The target was an acyl-CoA thioesterase from Eubacteriales, and the binder was a nanobody (VHH). The site lay mostly on the target's β-strands, with contributions from loops and a helix. All structures and effects on binding were computed, so they are plausible estimates rather than measurements.

Target sequence: MEVKTQKDSYTVMTELVLSSHVNGSGRLFGGQLMSWMDIAGAICAKRHANCEVVTASAHQLEFFNPALPNDIIIITAEIYNVGRTSMKVHVNVSVEEYGKDRNKTIKTCSAVFVYVAIDKDGIKHQVPKLRLEDGTVLGKSE

Starting nanobody: DVQLVESGGGLVQPGGSLRLSCAASESISGIPYMAWYRQGPGEQRELVAVILIMDDTHYADSVKGRFTISRDNAKNMVYLLMSNLRPEDTAVYYCNRLSKGPWGQGTQVTVSS

Residues are numbered sequentially along each chain, not by an antibody scheme. In the starting model, binder Tyr33 in CDR1 and Leu52 and Ile53 in CDR2 gathered around target Tyr80. Other CDR2 residues, CDR3 and the framework extended the interface. Each round mutated the template, meaning the best design so far, which was initially the starting nanobody.

## Round 1: Met54Leu and His58Lys

Together, the CDR2 mutations Met54Leu and His58Lys were predicted to weaken binding greatly, and neither was kept. Met54 had rested against target His59, Gln60 and Val112, and His58 against target Leu138. The variant could not be placed reliably on the target. Branching at 54 or a charge beside the target leucine may have been responsible, but the effects were not separated.

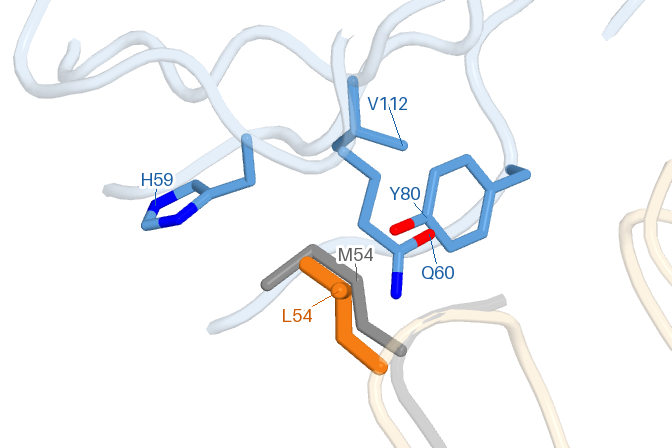
Met54Leu overlaid on the template's pose near target His59, Gln60, Tyr80 and Val112, with the old side chain gray, the new one orange and target residues blue. Here and below, any dashes link polar atoms that lie close in one sampled model; the description keeps to bonds found in a majority of the models.

## Round 2: Tyr33Ala

The calculation strongly disfavored Tyr33Ala in CDR1, leaving the template unchanged. The tyrosine had hydrogen-bonded to target Gln6 and the backbone of Tyr80 while packing against Tyr80 and Leu132. Alanine has neither the ring nor the hydroxyl, which probably explains why no dependable binding mode emerged.

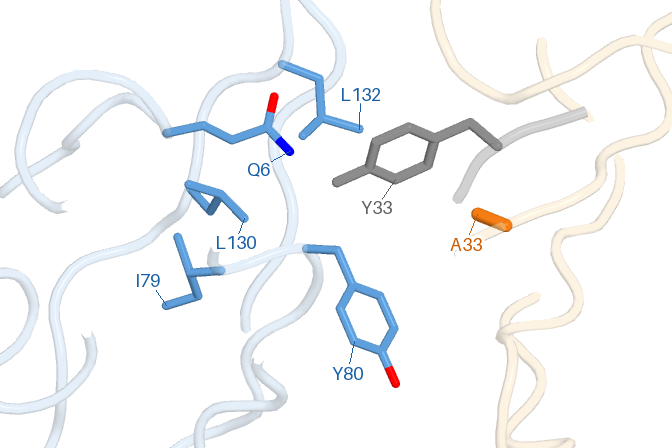
Tyr33Ala with target Gln6, Ile79, Tyr80, Leu130 and Leu132.

## Round 3: Ile53Lys

Ile53Lys in CDR2 was predicted to strengthen binding, and the variant became the template. Like isoleucine, lysine lay against target Tyr80 and His90. Its hydrocarbon stem can pack on aromatic rings, but the unchanged contacts did not explain the gain.

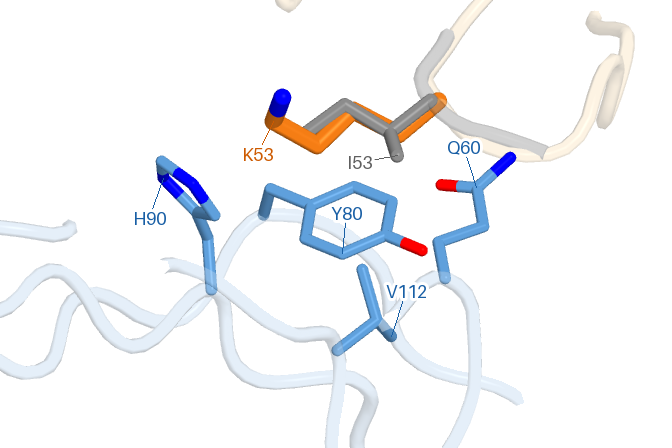
Ile53Lys with target Gln60, Tyr80, His90 and Val112.

## Round 4: Gly30Asn

Gly30Asn in CDR1 left predicted binding about the same and was not adopted. Glycine had made no persistent contact, and asparagine only grazed target Glu62 and Lys107, apparently too lightly to matter.

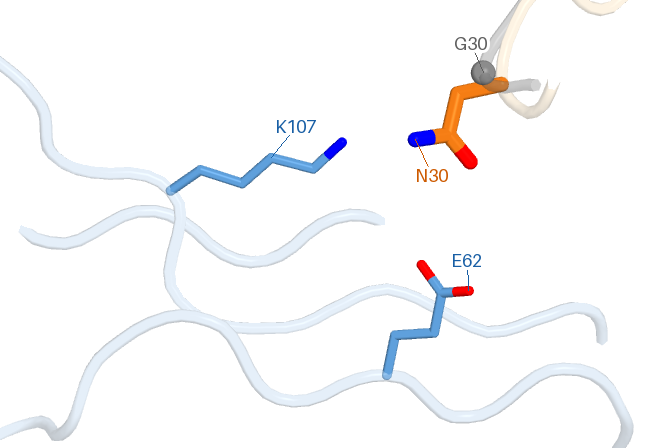
Gly30Asn with target Glu62 and Lys107.

## Round 5: Lys53Phe

The CDR2 variant Lys53Phe was expected to bind about as well as the template, so Lys53 stayed. Phenylalanine kept the packing against target Tyr80 and His90, while a salt bridge from binder Lys100 in CDR3 to target Glu133 disappeared. That loss may have offset any benefit from the ring.

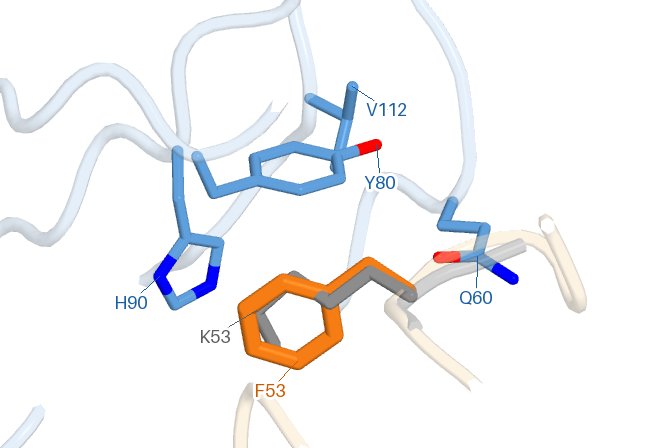
Lys53Phe with target Gln60, Tyr80, His90 and Val112.

## Round 6: Leu98Lys

With Leu98Lys in CDR3, the nanobody was expected to be a much weaker binder, and Leu98 was retained. Leucine had packed against target Leu132 and Asp134, whereas the variant had no convincing placement. Although lysine might have paired with the aspartate, burying its charge beside Leu132 plausibly cost more.

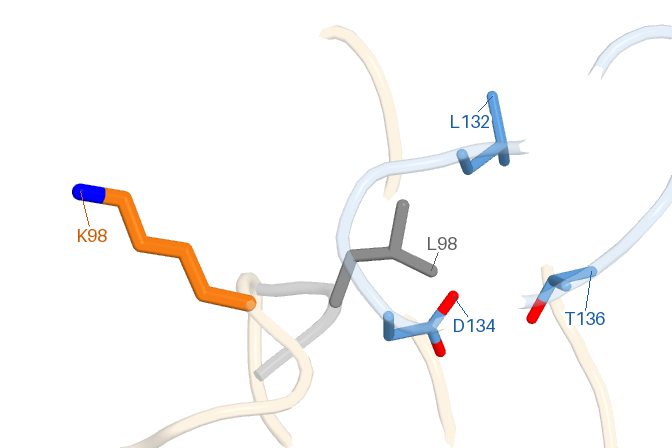
Leu98Lys overlaid on the template's pose, with target Leu132, Asp134 and Thr136.

## Round 7: Tyr33Leu

Tyr33Leu in CDR1 was predicted to weaken binding sharply and was discarded. The model found no reliable complex. Leucine is hydrophobic, but its side chain cannot replace the hydrogen bonds to target Gln6 and the Tyr80 backbone, suggesting that nonpolar bulk was insufficient here.

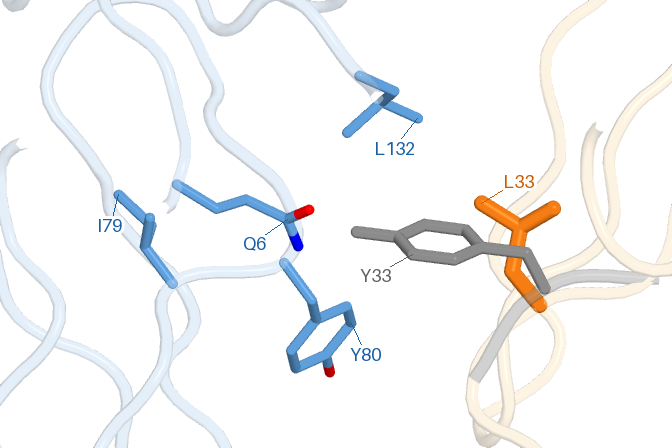
Tyr33Leu superimposed on the template's pose, with target Gln6, Ile79, Tyr80 and Leu132.

## Round 8: Tyr33Ile

Tyr33Ile was heavily disfavored by the calculation, and the template kept its CDR1 tyrosine. The variant's position on the target was uncertain. Isoleucine lacks a polar group, and its β-branched shape may also have fitted target Tyr80 and Leu132 less well than a flat ring.

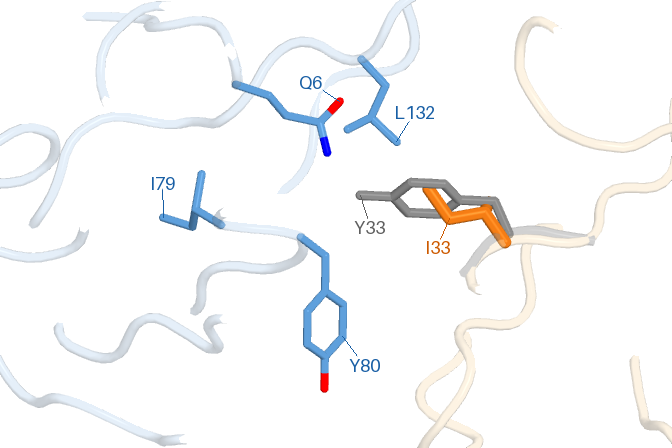
Tyr33Ile overlaid on the template's pose, with target Gln6, Ile79, Tyr80 and Leu132.

## Round 9: Leu52Met

The calculation favored Leu52Met in CDR2, which joined Lys53 in the template. Methionine preserved leucine's contacts with target Tyr80 and Asn81 and also reached Leu138. The longer, flexible side chain probably helped by spanning the hydrophobic surfaces of Tyr80 and Leu138.

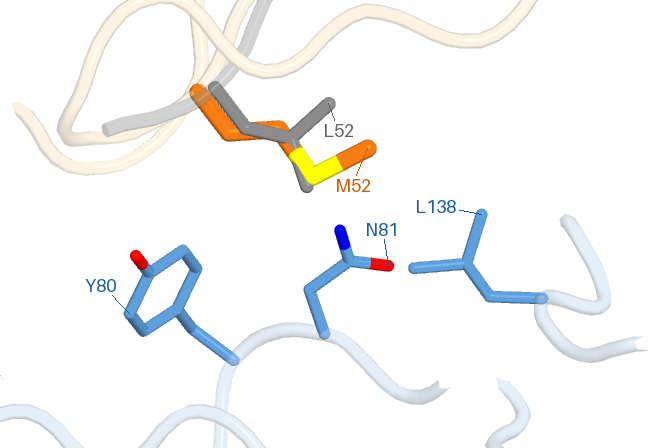
Leu52Met with target Tyr80, Asn81 and Leu138.

## Round 10: Asp56Val

Asp56Val in CDR2 was expected to give a far weaker binder and was not carried forward. Aspartate had hydrogen-bonded to target Asn81 and lain against Lys88, forming a salt bridge with it. Valine's side chain can supply neither polar interaction, a likely reason that the variant lacked a well-defined binding mode.

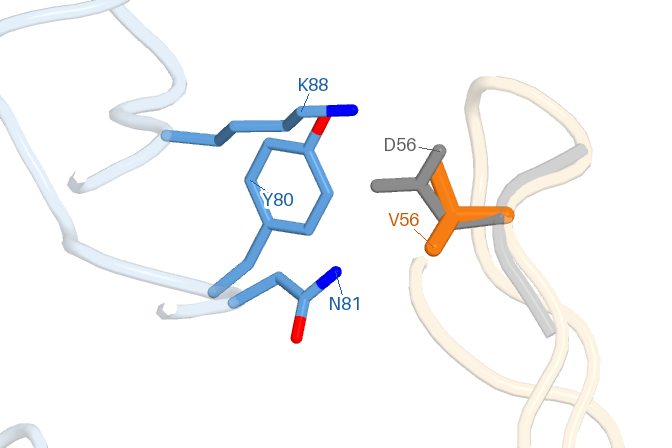
Asp56Val superimposed on the template's pose, with target Tyr80, Asn81 and Lys88.

## Round 11: Lys53Phe and Leu98Phe

Combining Lys53Phe in CDR2 with Leu98Phe in CDR3 made little difference to predicted binding, and the template stood. Phe53 touched target Tyr80, His90 and Val112, as Lys53 did by this stage, and Phe98 retained the contacts with target Leu132 and Asp134. The binder's framework Tyr37 lost its hydrogen bond to Asp134. Both rings seemed to be accommodated, although opposing effects could have cancelled.

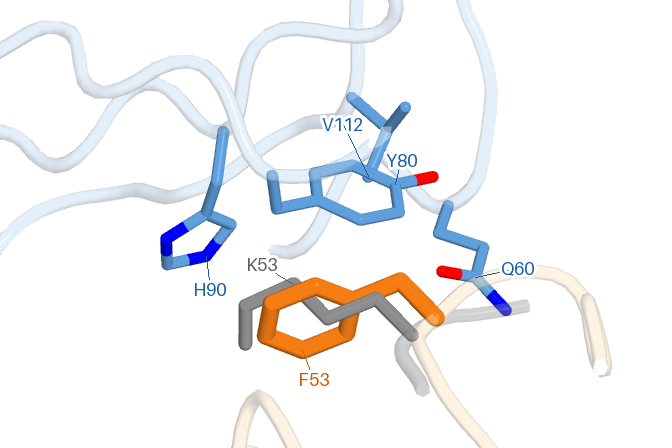
Lys53Phe with target Gln60, Tyr80, His90 and Val112.

## Round 12: Tyr33Thr

Tyr33Thr in CDR1 brought a large predicted loss of binding and was set aside. No trustworthy complex was obtained. Threonine has a hydroxyl, but it was probably too short to reproduce tyrosine's hydrogen bonds or fill the space against target Tyr80 and Leu132.

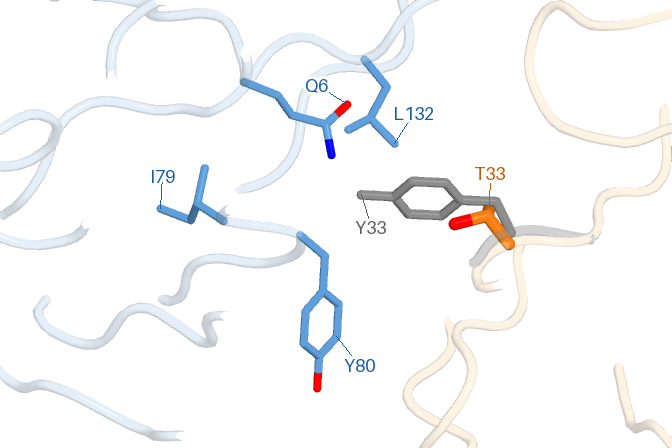
Tyr33Thr overlaid on the template's pose, with target Gln6, Ile79, Tyr80 and Leu132.

## Round 13: Tyr33Gln and Leu98Pro

The pair Tyr33Gln in CDR1 and Leu98Pro in CDR3 was strongly disfavored by the calculation, and neither entered the template. Gln33 still hydrogen-bonded to the target Tyr80 backbone and packed against Tyr80 and Leu132, but the bond to Gln6 was gone. Pro98 still touched target Leu132, while packing against Asp134 gave way to a hydrogen bond between backbones.

Elsewhere, binder Pro32 met target Tyr80, and binder Met54 exchanged its contact with target Gln60 for one with Lys88. The missing Gln6 bond, the lost ring or proline's rigidity could each have contributed to the outcome.

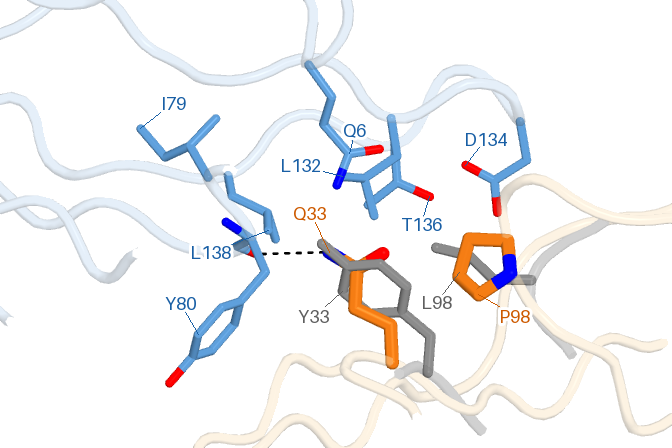
Tyr33Gln and Leu98Pro with target Gln6, Ile79, Tyr80, Leu132, Asp134, Thr136 and Leu138.

## Round 14: Tyr33Ile and His58Met

A variant carrying Tyr33Ile in CDR1 and His58Met in CDR2 was expected to bind far more weakly and was dropped. It replaced both the hydrogen-bonding tyrosine and the histidine beside target Leu138, and could not be positioned with confidence. Tyr33Ile alone had fared similarly on an earlier template and may have sufficed here, leaving the effect of His58Met unknown.

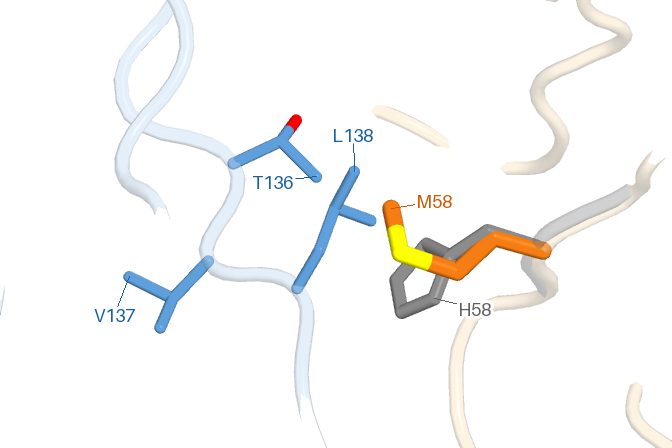
His58Met superimposed on the template's pose, with target Thr136, Val137 and Leu138.

## Round 15: Asp56Glu

Asp56Glu in CDR2 was predicted to weaken binding severely, so Asp56 remained. The negative charge was conserved, yet no reliable pose resulted. The extra methylene may have pushed the carboxylate out of register with target Asn81 and Lys88. Taken with Asp56Val, this suggested that the position needed a short acidic side chain.

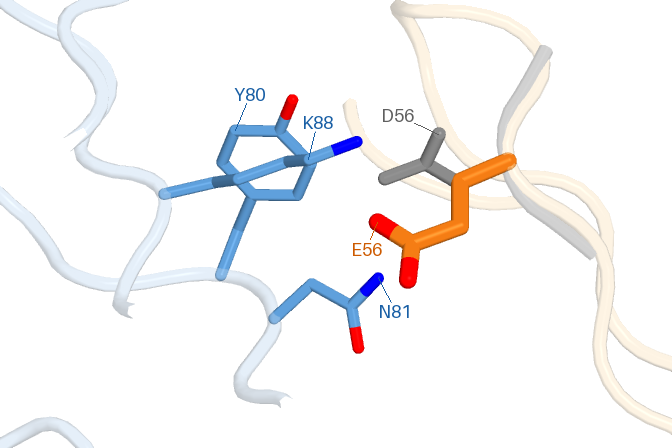
Asp56Glu overlaid on the template's pose, with target Tyr80, Asn81 and Lys88.

## Round 16: Pro32Val and Lys53Leu

Together, Pro32Val in CDR1 and Lys53Leu in CDR2 were favored by the calculation, and both were kept. Val32 packed against target Tyr80, whereas the template's proline had made no lasting contact. Leu53 retained lysine's contacts with target Tyr80, His90 and Val112. Added packing, a freer CDR1 backbone or an uncharged side chain on this largely nonpolar patch may have helped, but neither mutation was tested alone.

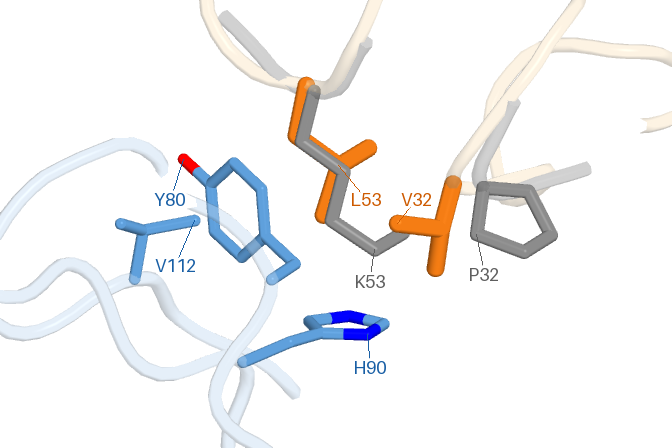
Lys53Leu and Pro32Val with target Tyr80, His90 and Val112.

## The resulting design and the target's preferences

The best design came from round 16 and differed from the start by Pro32Val, Leu52Met and Ile53Leu. It was expected to be a much stronger binder than the starting nanobody, and its interface was modelled with confidence.

Final nanobody: DVQLVESGGGLVQPGGSLRLSCAASESISGIVYMAWYRQGPGEQRELVAVIMLMDDTHYADSVKGRFTISRDNAKNMVYLLMSNLRPEDTAVYYCNRLSKGPWGQGTQVTVSS

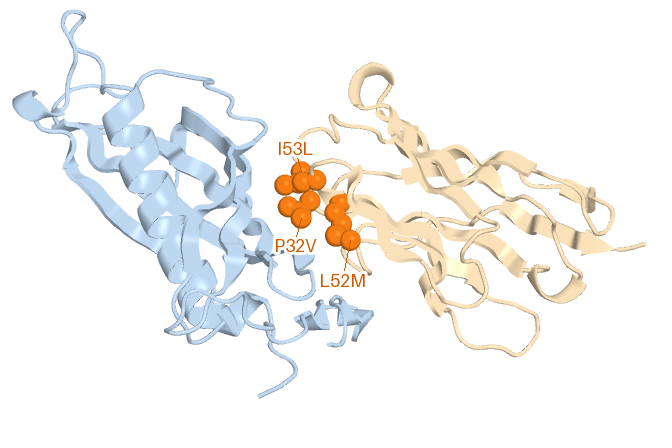
The whole final complex, with the target pale blue, the binder pale orange and side chains that differ from the start as orange spheres.

The predictions favored a binder that surrounded target Tyr80 with hydrophobic side chains while keeping specific polar anchors. Those anchors were Tyr33, whose ring and hydroxyl combined packing with hydrogen bonding, and Asp56, whose short acidic side chain met target Asn81 and Lys88. Around them, the calculation preferred methionine at 52 and the combination of valine at 32 with leucine at 53. Position 53 was tolerant, also accepting lysine and phenylalanine.

Binder position 98 suited a hydrophobic residue beside target Leu132, either leucine or, in a double mutant, phenylalanine. Binder Met54 and His58 supplied further packing, though neither was mutated alone. The contacts of binder Tyr37, Leu47 and Lys100 with target Asp134, Thr136 and Glu133, respectively, completed the interface, but these positions went untested.

The predictions argued against small or aliphatic replacements for Tyr33, valine or glutamate at 56, and lysine at 98. They also disfavored Met54Leu paired with His58Lys, and Tyr33Gln paired with Leu98Pro.